# Editing a minibinder against Acinetobacter single-stranded DNA-binding protein

The target was single-stranded DNA-binding protein from Acinetobacter.

Target sequence: MANLNRVTVMGVLGRDPETKQFPNGGSITTFSVATSEHWKDKTTGERKQATEWHRITTNNRLAEIASKYLKKGGKVYIEGSLRTRKWKDQSGSDREVTEIKADELQLL

Starting binder: GSEEERRRRLRGLREEAARLIRAVYRAEGDPAAIREQIRRVEQMDEEEVFDEAHFLYIRYLMVRDAARAAAQ

Computed backbone of the complex, before any changes:
Amino acid sequence: MANLNRVTVMGVLGRDPETKQFPNGGSITTFSVATSEHWKDKTTGERKQATEWHRITTNNRLAEIASKYLKKGGKVYIEGSLRTRKWKDQSGSDREVTEIKADELQLL
Amino acid sequence: GSEEERRRRLRGLREEAARLIRAVYRAEGDPAAIREQIRRVEQMDEEEVFDEAHFLYIRYLMVRDAARAAAQ
Repeated sequence: MANLNRVTVMGVLGRDPETKQFPNGGSITTFSVATSEHWKDKTTGERKQATEWHRITTNNRLAEIASKYLKKGGKVYIEGSLRTRKWKDQSGSDREVTEIKADELQLL
Repeated sequence: GSEEERRRRLRGLREEAARLIRAVYRAEGDPAAIREQIRRVEQMDEEEVFDEAHFLYIRYLMVRDAARAAAQ
């Protein structure tokens, strides 16, 4: 079966990236990127805005680049794929997180 | 050699995953699950442990951020 899971976002970091380095190799850098839409409500005439926050994860070399060069307020272009992970917390509530696993990153 | 480097990487990943398991499960109030979760990680290969450690790190950040928001 043919499948496609591809995401492209370009936007601004809300905070400095966070990095986890593992002993003897490997690292993960994660950050959030905001994208915004603006429009005018046709019924009320009010200006509206919606902001979507995207959790980005980078591994290894991309993690090093992200950690070194990205900062709060920085602009970035990301390509990757979506991944959702699920678990139950201590109260039995279903929890999930969706992130973009980046395989391309361009500093802007 | 290269086999020794692979074993060292795996050991380091497993140790860090165990640290994250303890931090996350204690913060979420489920310390009874820690031993089982560590045992599960000990049976994973390098790619599986790295993936699990990534997941645990994200969960850790979410717990930390929730605690910071509650403190404000």

All structures here were computer models, and every outcome was predicted from them, not measured.

## Helix 1 and the rim near target Q90

Carrying E to A at position 28, the first candidate was predicted to bind like the starting design, which remained the template. Both side chains, on binder helix 1, only grazed target Q90, so the carboxylate seemed to contribute little.

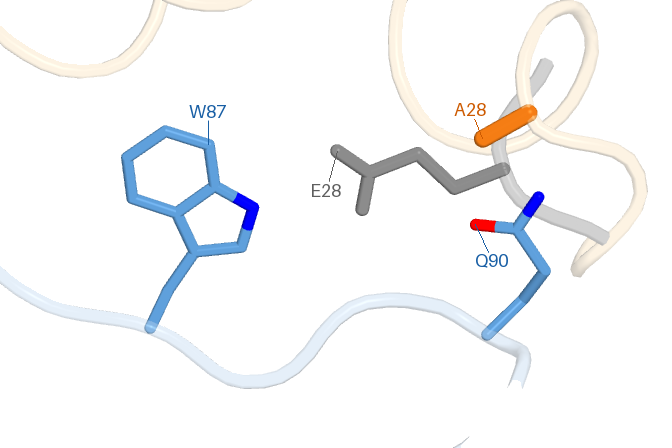
E to A at position 28 near target W87 and Q90, with the old side chain gray, the new one orange and target residues blue. Each close-up shows one of several predicted models, with close polar atoms joined by dashes; the text follows the consensus of the predictions, so the two can differ.

Modeling suggested that, with L to P at position 13 and E to L at position 28, the binder lost much of its affinity. The leucine at 13 had rested against target F22, whereas proline just brushed target P23. The new leucine reached target Q90, but binder R9 left target N24, and binder F50 left target F22 and G26. I suspect the proline, which lacks the amide hydrogen a helix needs, though it was not tested alone.

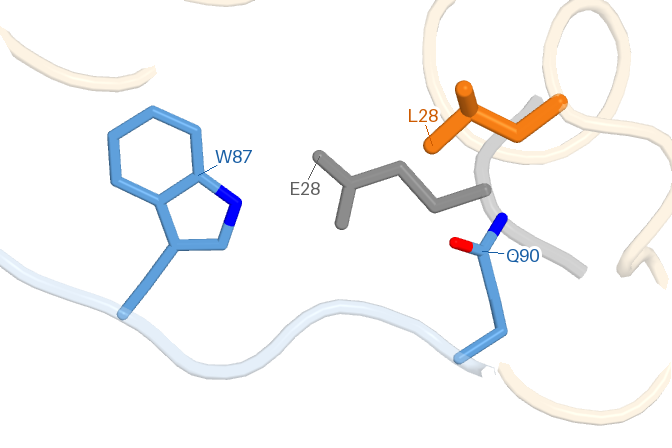
E to L at position 28, with target W87 and Q90.

## Helix 3 on the target's strands

For binding, Y to F at position 57 was predicted to be beneficial, and this candidate became the template. The tyrosine, on helix 3, had lain against target T19 and K20; phenylalanine kept that footing and added target E18. The hydroxyl had shown no hydrogen bond to the target, so removing it may have let the ring settle without burying an unpaired polar group.

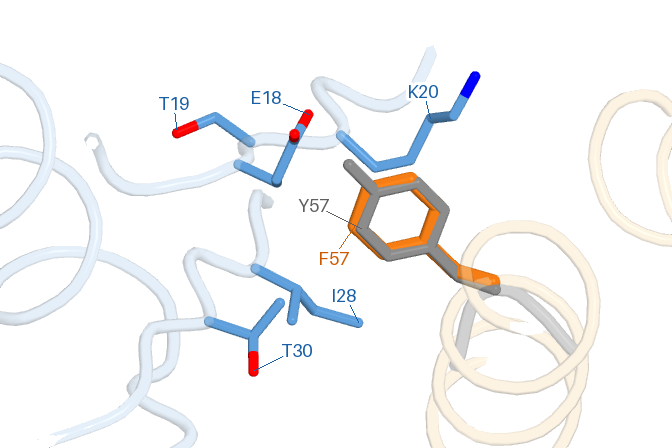
Y to F at position 57, with target E18, T19, K20, I28 and T30.

With F to G at position 55, the binder was expected to bind about as well as the template, which was kept. The ring had covered target R85 and W87, while glycine scarcely reached R85, and binder H54 lost its hydrogen bond to target T57. Substantial as that packing looked, it was apparently dispensable.

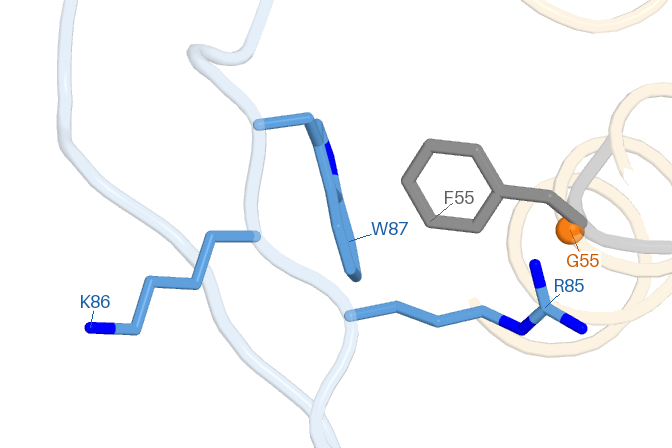
F to G at position 55, with target R85, K86 and W87.

Upon D to N at position 30 and F to G at position 55, the modeled binder retained its affinity, and the template stood. The loop aspartate had no stable partner, whereas asparagine leaned on target Q90. Glycine had the same local effects as before, and binder R8 lost a backbone hydrogen bond to target N24. The new rim contact brought no evident net gain.

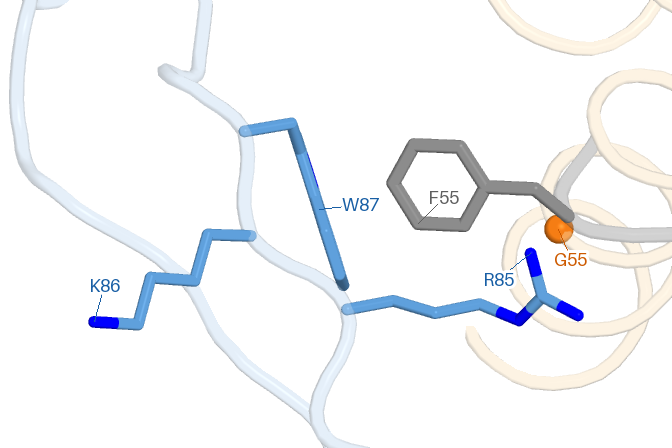
F to G at position 55, from the paired edit, beside target R85, K86 and W87.

F to N at position 57 was predicted to be very harmful. Phenylalanine had spanned target E18, T19 and K20, but with asparagine the binder could not be placed reliably. A small polar amide probably could not replace a broad ring lying on the nonpolar parts of those side chains.

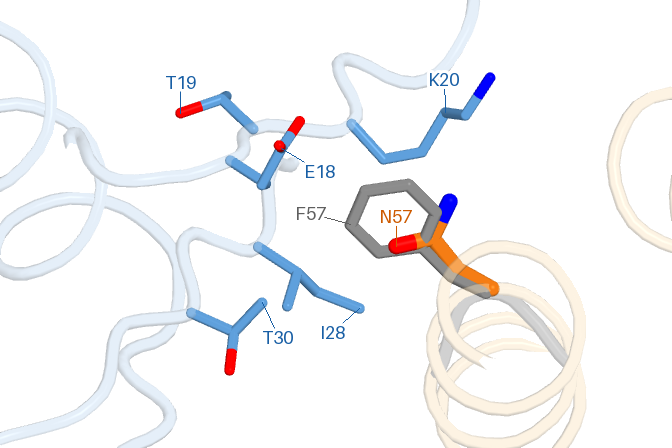
F to N at position 57, overlaid on the earlier design's pose, with target E18, T19, K20, I28 and T30.

## The target's F22–N24 segment and neighboring strands

Carrying R to S at position 9, G to I at position 12 and R to A at position 59, the binder was computed to bind far worse than the template. Serine replaced the arginine's packing against target N24 with a hydrogen bond, isoleucine pressed on target P23 where glycine had hardly touched, and alanine still met target W87. Binder E16 shifted its packing from target K20 to P23, and binder R8 lost its backbone bond to N24. The bulky isoleucine may have displaced helix 1, but these mixed changes did not identify a cause.

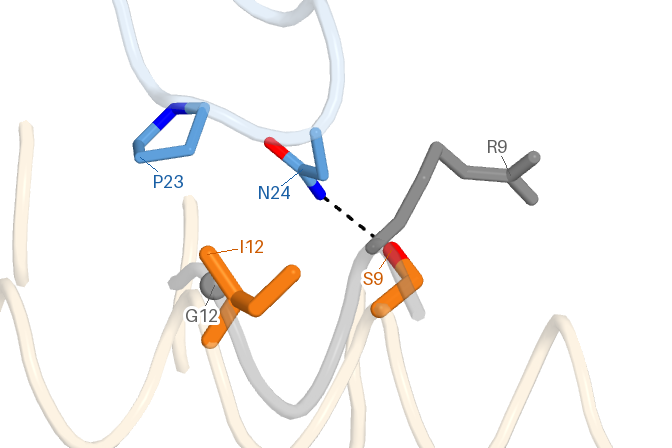
G to I at position 12 and R to S at position 9, with target P23 and N24.

The models suggested that, upon H to N at position 54, F to G at position 55 and I to M at position 58, the binder gained affinity, and all three edits entered the template. Asparagine stayed against target I28 but traded the histidine's hydrogen bonds to target T57 and E99 for one to target N59. Methionine kept target R55 and V97, left target T30, and reached R85 and W87, which the ring at 55 had covered. Binder F57 spread onto target I28 and T30. Glycine alone had been neutral, so the gain presumably involved position 54, position 58 or the combination.

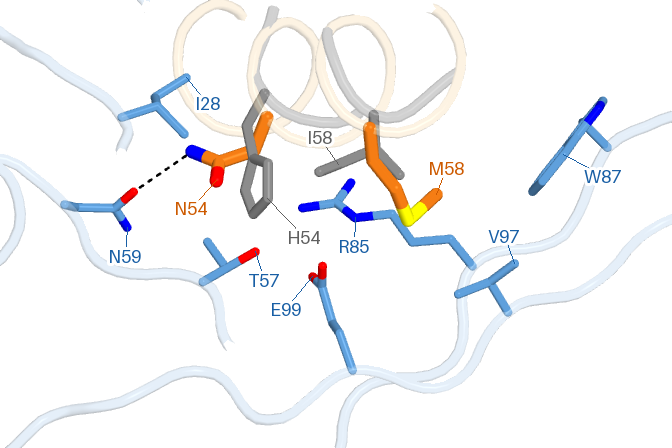
I to M at position 58 and H to N at position 54, with target I28, T57, N59, R85, W87, V97 and E99.

Together, E to L at position 16, E to D at position 28 and F to N at position 50 were predicted to harm binding severely. No trustworthy pose emerged. In the template, binder E16 had formed a salt bridge with target K20 and touched F22 and P23, while binder F50 lay against target F22, I28 and N59. Losing both supports around F22 seemed a likelier cause than shortening the peripheral glutamate at 28.

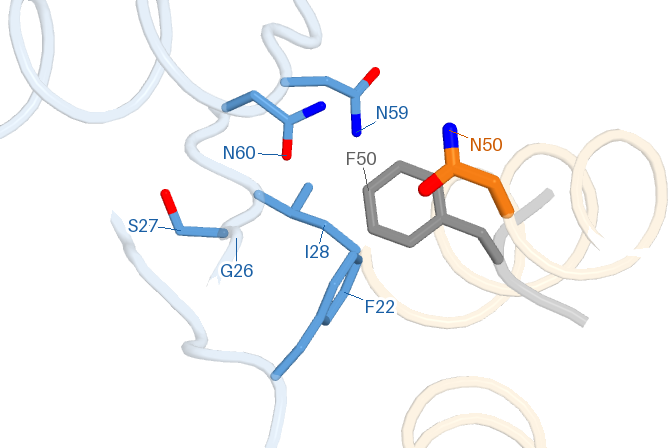
F to N at position 50, with target F22, G26, I28 and N59.

With E to D at position 28 and F to I at position 57, the binder was expected to bind worse than the template. Aspartate skimmed target Q90 just as glutamate had. Isoleucine held target K20 and I28 but gave up the ring's contacts with target E18, T19 and T30. That smaller footprint suggested that position 57 needed breadth as well as hydrophobicity.

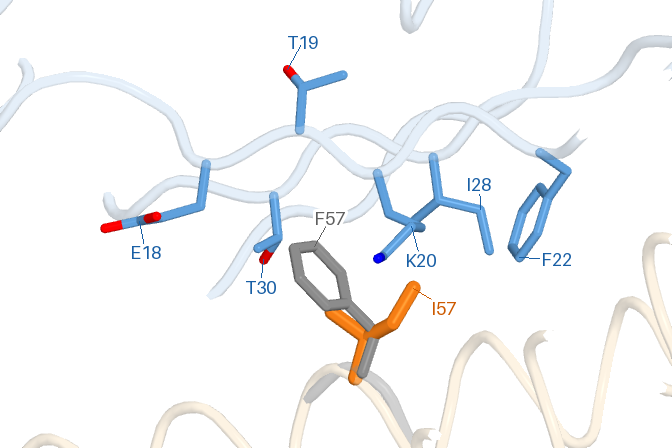
F to I at position 57, with target E18, T19, K20, I28 and T30.

Upon G to A at position 12 and M to I at position 58, the binder gained predicted affinity, and this candidate became the template. Glycine had only brushed target N24; alanine, which also favors helices, set its methyl against target P23. The restored isoleucine kept target R55 and exchanged R85, W87 and V97 for target I28 and T57. Binder L13 reached target N24 and binder L20 met target K20 and F22, though binder F50 left I28 and binder F57 left T30. Helix 1 may have seated better, but neither edit was isolated.

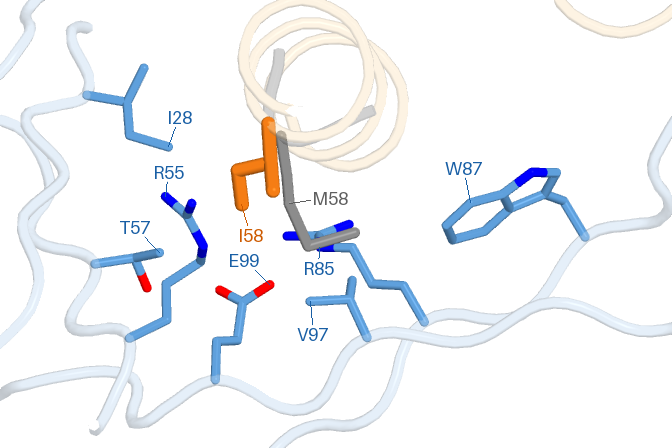
M to I at position 58, with target I28, R55, T57, R85, W87 and V97.

## The flanks at target F22 and R85

F to V at position 50 with D to Q at position 51 was computed to be harmful. The ring had rested on target F22, G26 and N59, whereas valine only grazed target N24. Aspartate had formed salt bridges with target R83 and R85 and a backbone hydrogen bond to R85, which neutral glutamine hardly reached. Binder L20 also lost its packing, and binder N54 its bond to target N59. Either edit could have loosened the interface.

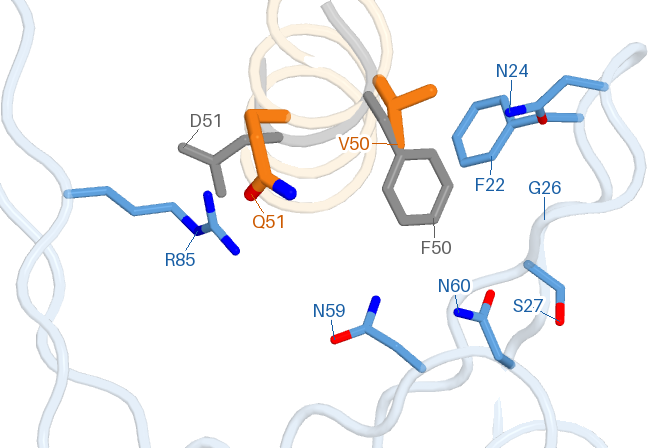
F to V at position 50 and D to Q at position 51, with target F22, N24, G26, N59 and R85.

Carrying R to H at position 9, E to Y at position 46 and G to D at position 55, the binder was predicted to bind less well than the template. Histidine preserved the packing against target N24, tyrosine preserved the hydrogen bond to it, and aspartate added a salt bridge to target R85. However, binder E16 came off target F22, and binder L20 off both K20 and F22. Those losses may have outweighed the new charge pair.

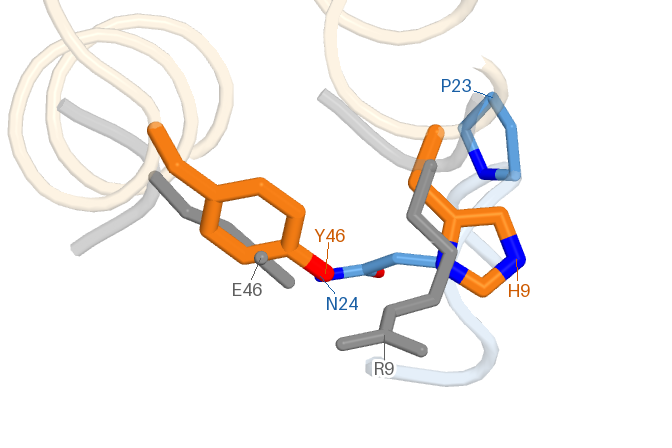
R to H at position 9 and E to Y at position 46, with target P23 and N24.

Modeling indicated that, upon L to M at position 20, D to S at position 51 and I to Y at position 58, the binder lost a great deal of affinity. Methionine kept target K20 but not F22. Serine hydrogen-bonded to target R83 and kept the backbone bond to R85, but could form no salt bridges. Tyrosine stayed on target R55, swapping target I28 and T57 for W87 and V97. Since methionine at 58 had made similar contacts in an improved design, that shift alone was an unlikely explanation; the lost charge or the ring's bulk may have mattered more.

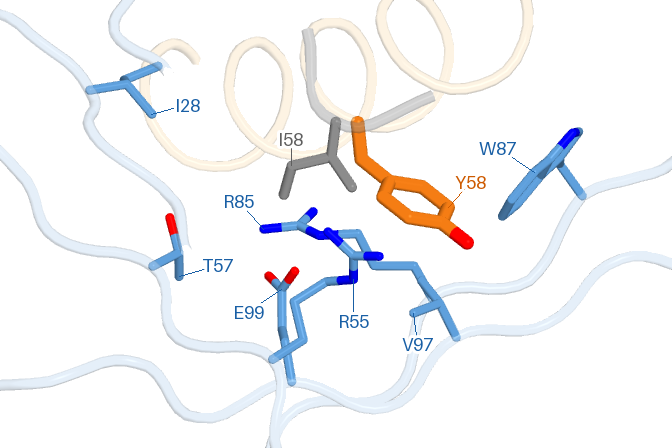
I to Y at position 58, with target I28, R55, T57, W87 and V97.

For binding, E to K at position 16 was predicted to be very damaging. Glutamate had paired with target K20 while lying along K20, F22 and P23; with lysine, no dependable pose was found. The reversal probably turned attraction to K20 into repulsion.

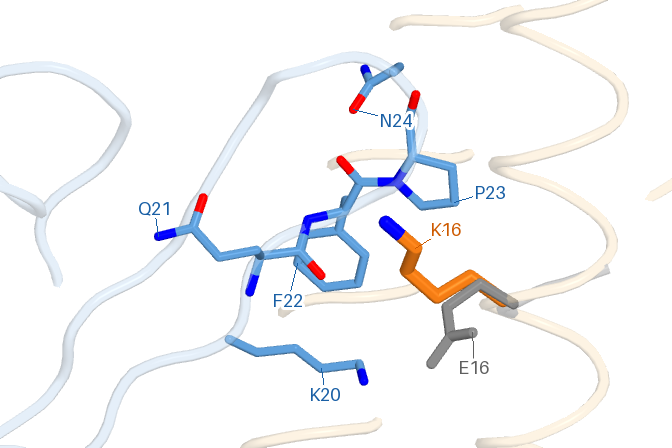
E to K at position 16, overlaid on the earlier design's pose, with target K20, F22 and P23.

With E to R at position 46, F to N at position 50 and D to N at position 51, the binder was expected to bind worse than the template. Arginine lost the glutamate's hydrogen bond to target N24. Asparagine at 50 bonded to N24 but abandoned target F22, G26 and N59, while asparagine at 51 hydrogen-bonded to target R85 without the salt bridges. Binder L20 and N54 again lost their packing and hydrogen bond, respectively. Neutral amides seemed poor substitutes for a ring and a charge.

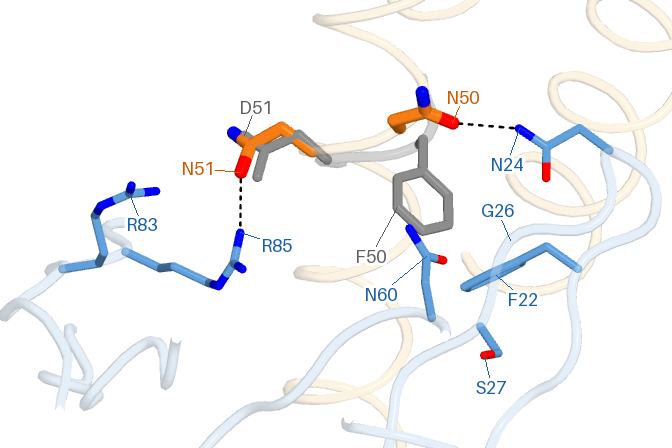
F to N at position 50 and D to N at position 51, with target F22, N24, G26, R83 and R85.

Upon E to N at position 16 and F to R at position 50, the binder's predicted affinity fell sharply, and its placement became uncertain. Asparagine lacked the charge that had paired with target K20, and arginine put a charge where the ring had met target F22, G26 and N59. Either could have been responsible.

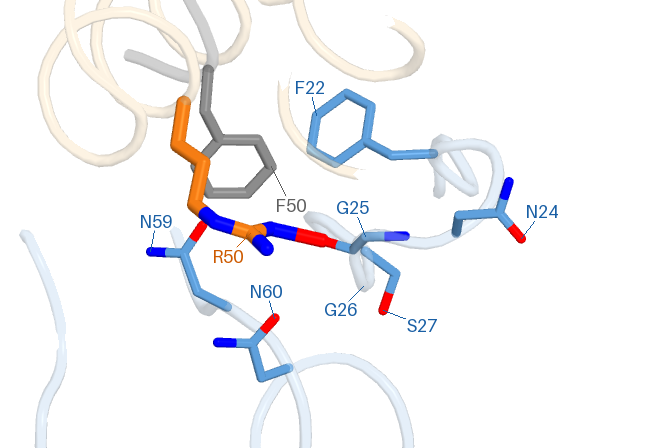
F to R at position 50, with target F22, N24, G26 and N59.

## What the target wants

The best design was the template formed when alanine entered position 12 and isoleucine returned to 58. It differed from the start by G to A at position 12, H to N at position 54, F to G at position 55 and Y to F at position 57. It was predicted to bind far better, with a confidently modeled interface.

Final binder: GSEEERRRRLRALREEAARLIRAVYRAEGDPAAIREQIRRVEQMDEEEVFDEANGLFIRYLMVRDAARAAAQ

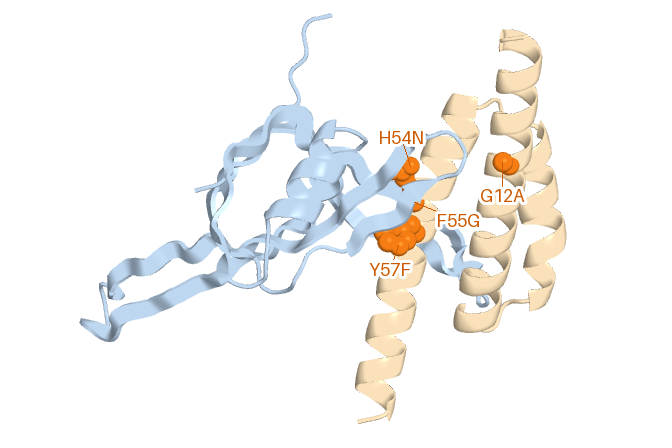
The final complex, with the target pale blue, the binder pale orange and side chains that differ from the start as orange spheres.

The predictions favored, most clearly, phenylalanine at binder position 57, across target E18 to K20 and I28, and glutamate at 16, opposite target K20. Single edits supported both. They also favored an aromatic ring at 50 against target F22 and an acid at 51 facing target R83 and R85. Every candidate that replaced either fared worse, though always with other edits present.

On similarly combined evidence, the models preferred leucines at binder positions 13 and 20 against target F22, a small alanine at 12 against target P23, asparagine at 54 bonding to target N59, and an aliphatic side chain at 58 over the strands. Position 55 needed no ring, and the rim near target Q90 offered little.

The predictions argued against a positive or neutral residue at binder position 16, a smaller or polar one at 50 or 57, and loss of the charge at 51. More tentatively, they disfavored proline in helix 1, bulk at 12 and tyrosine at 58.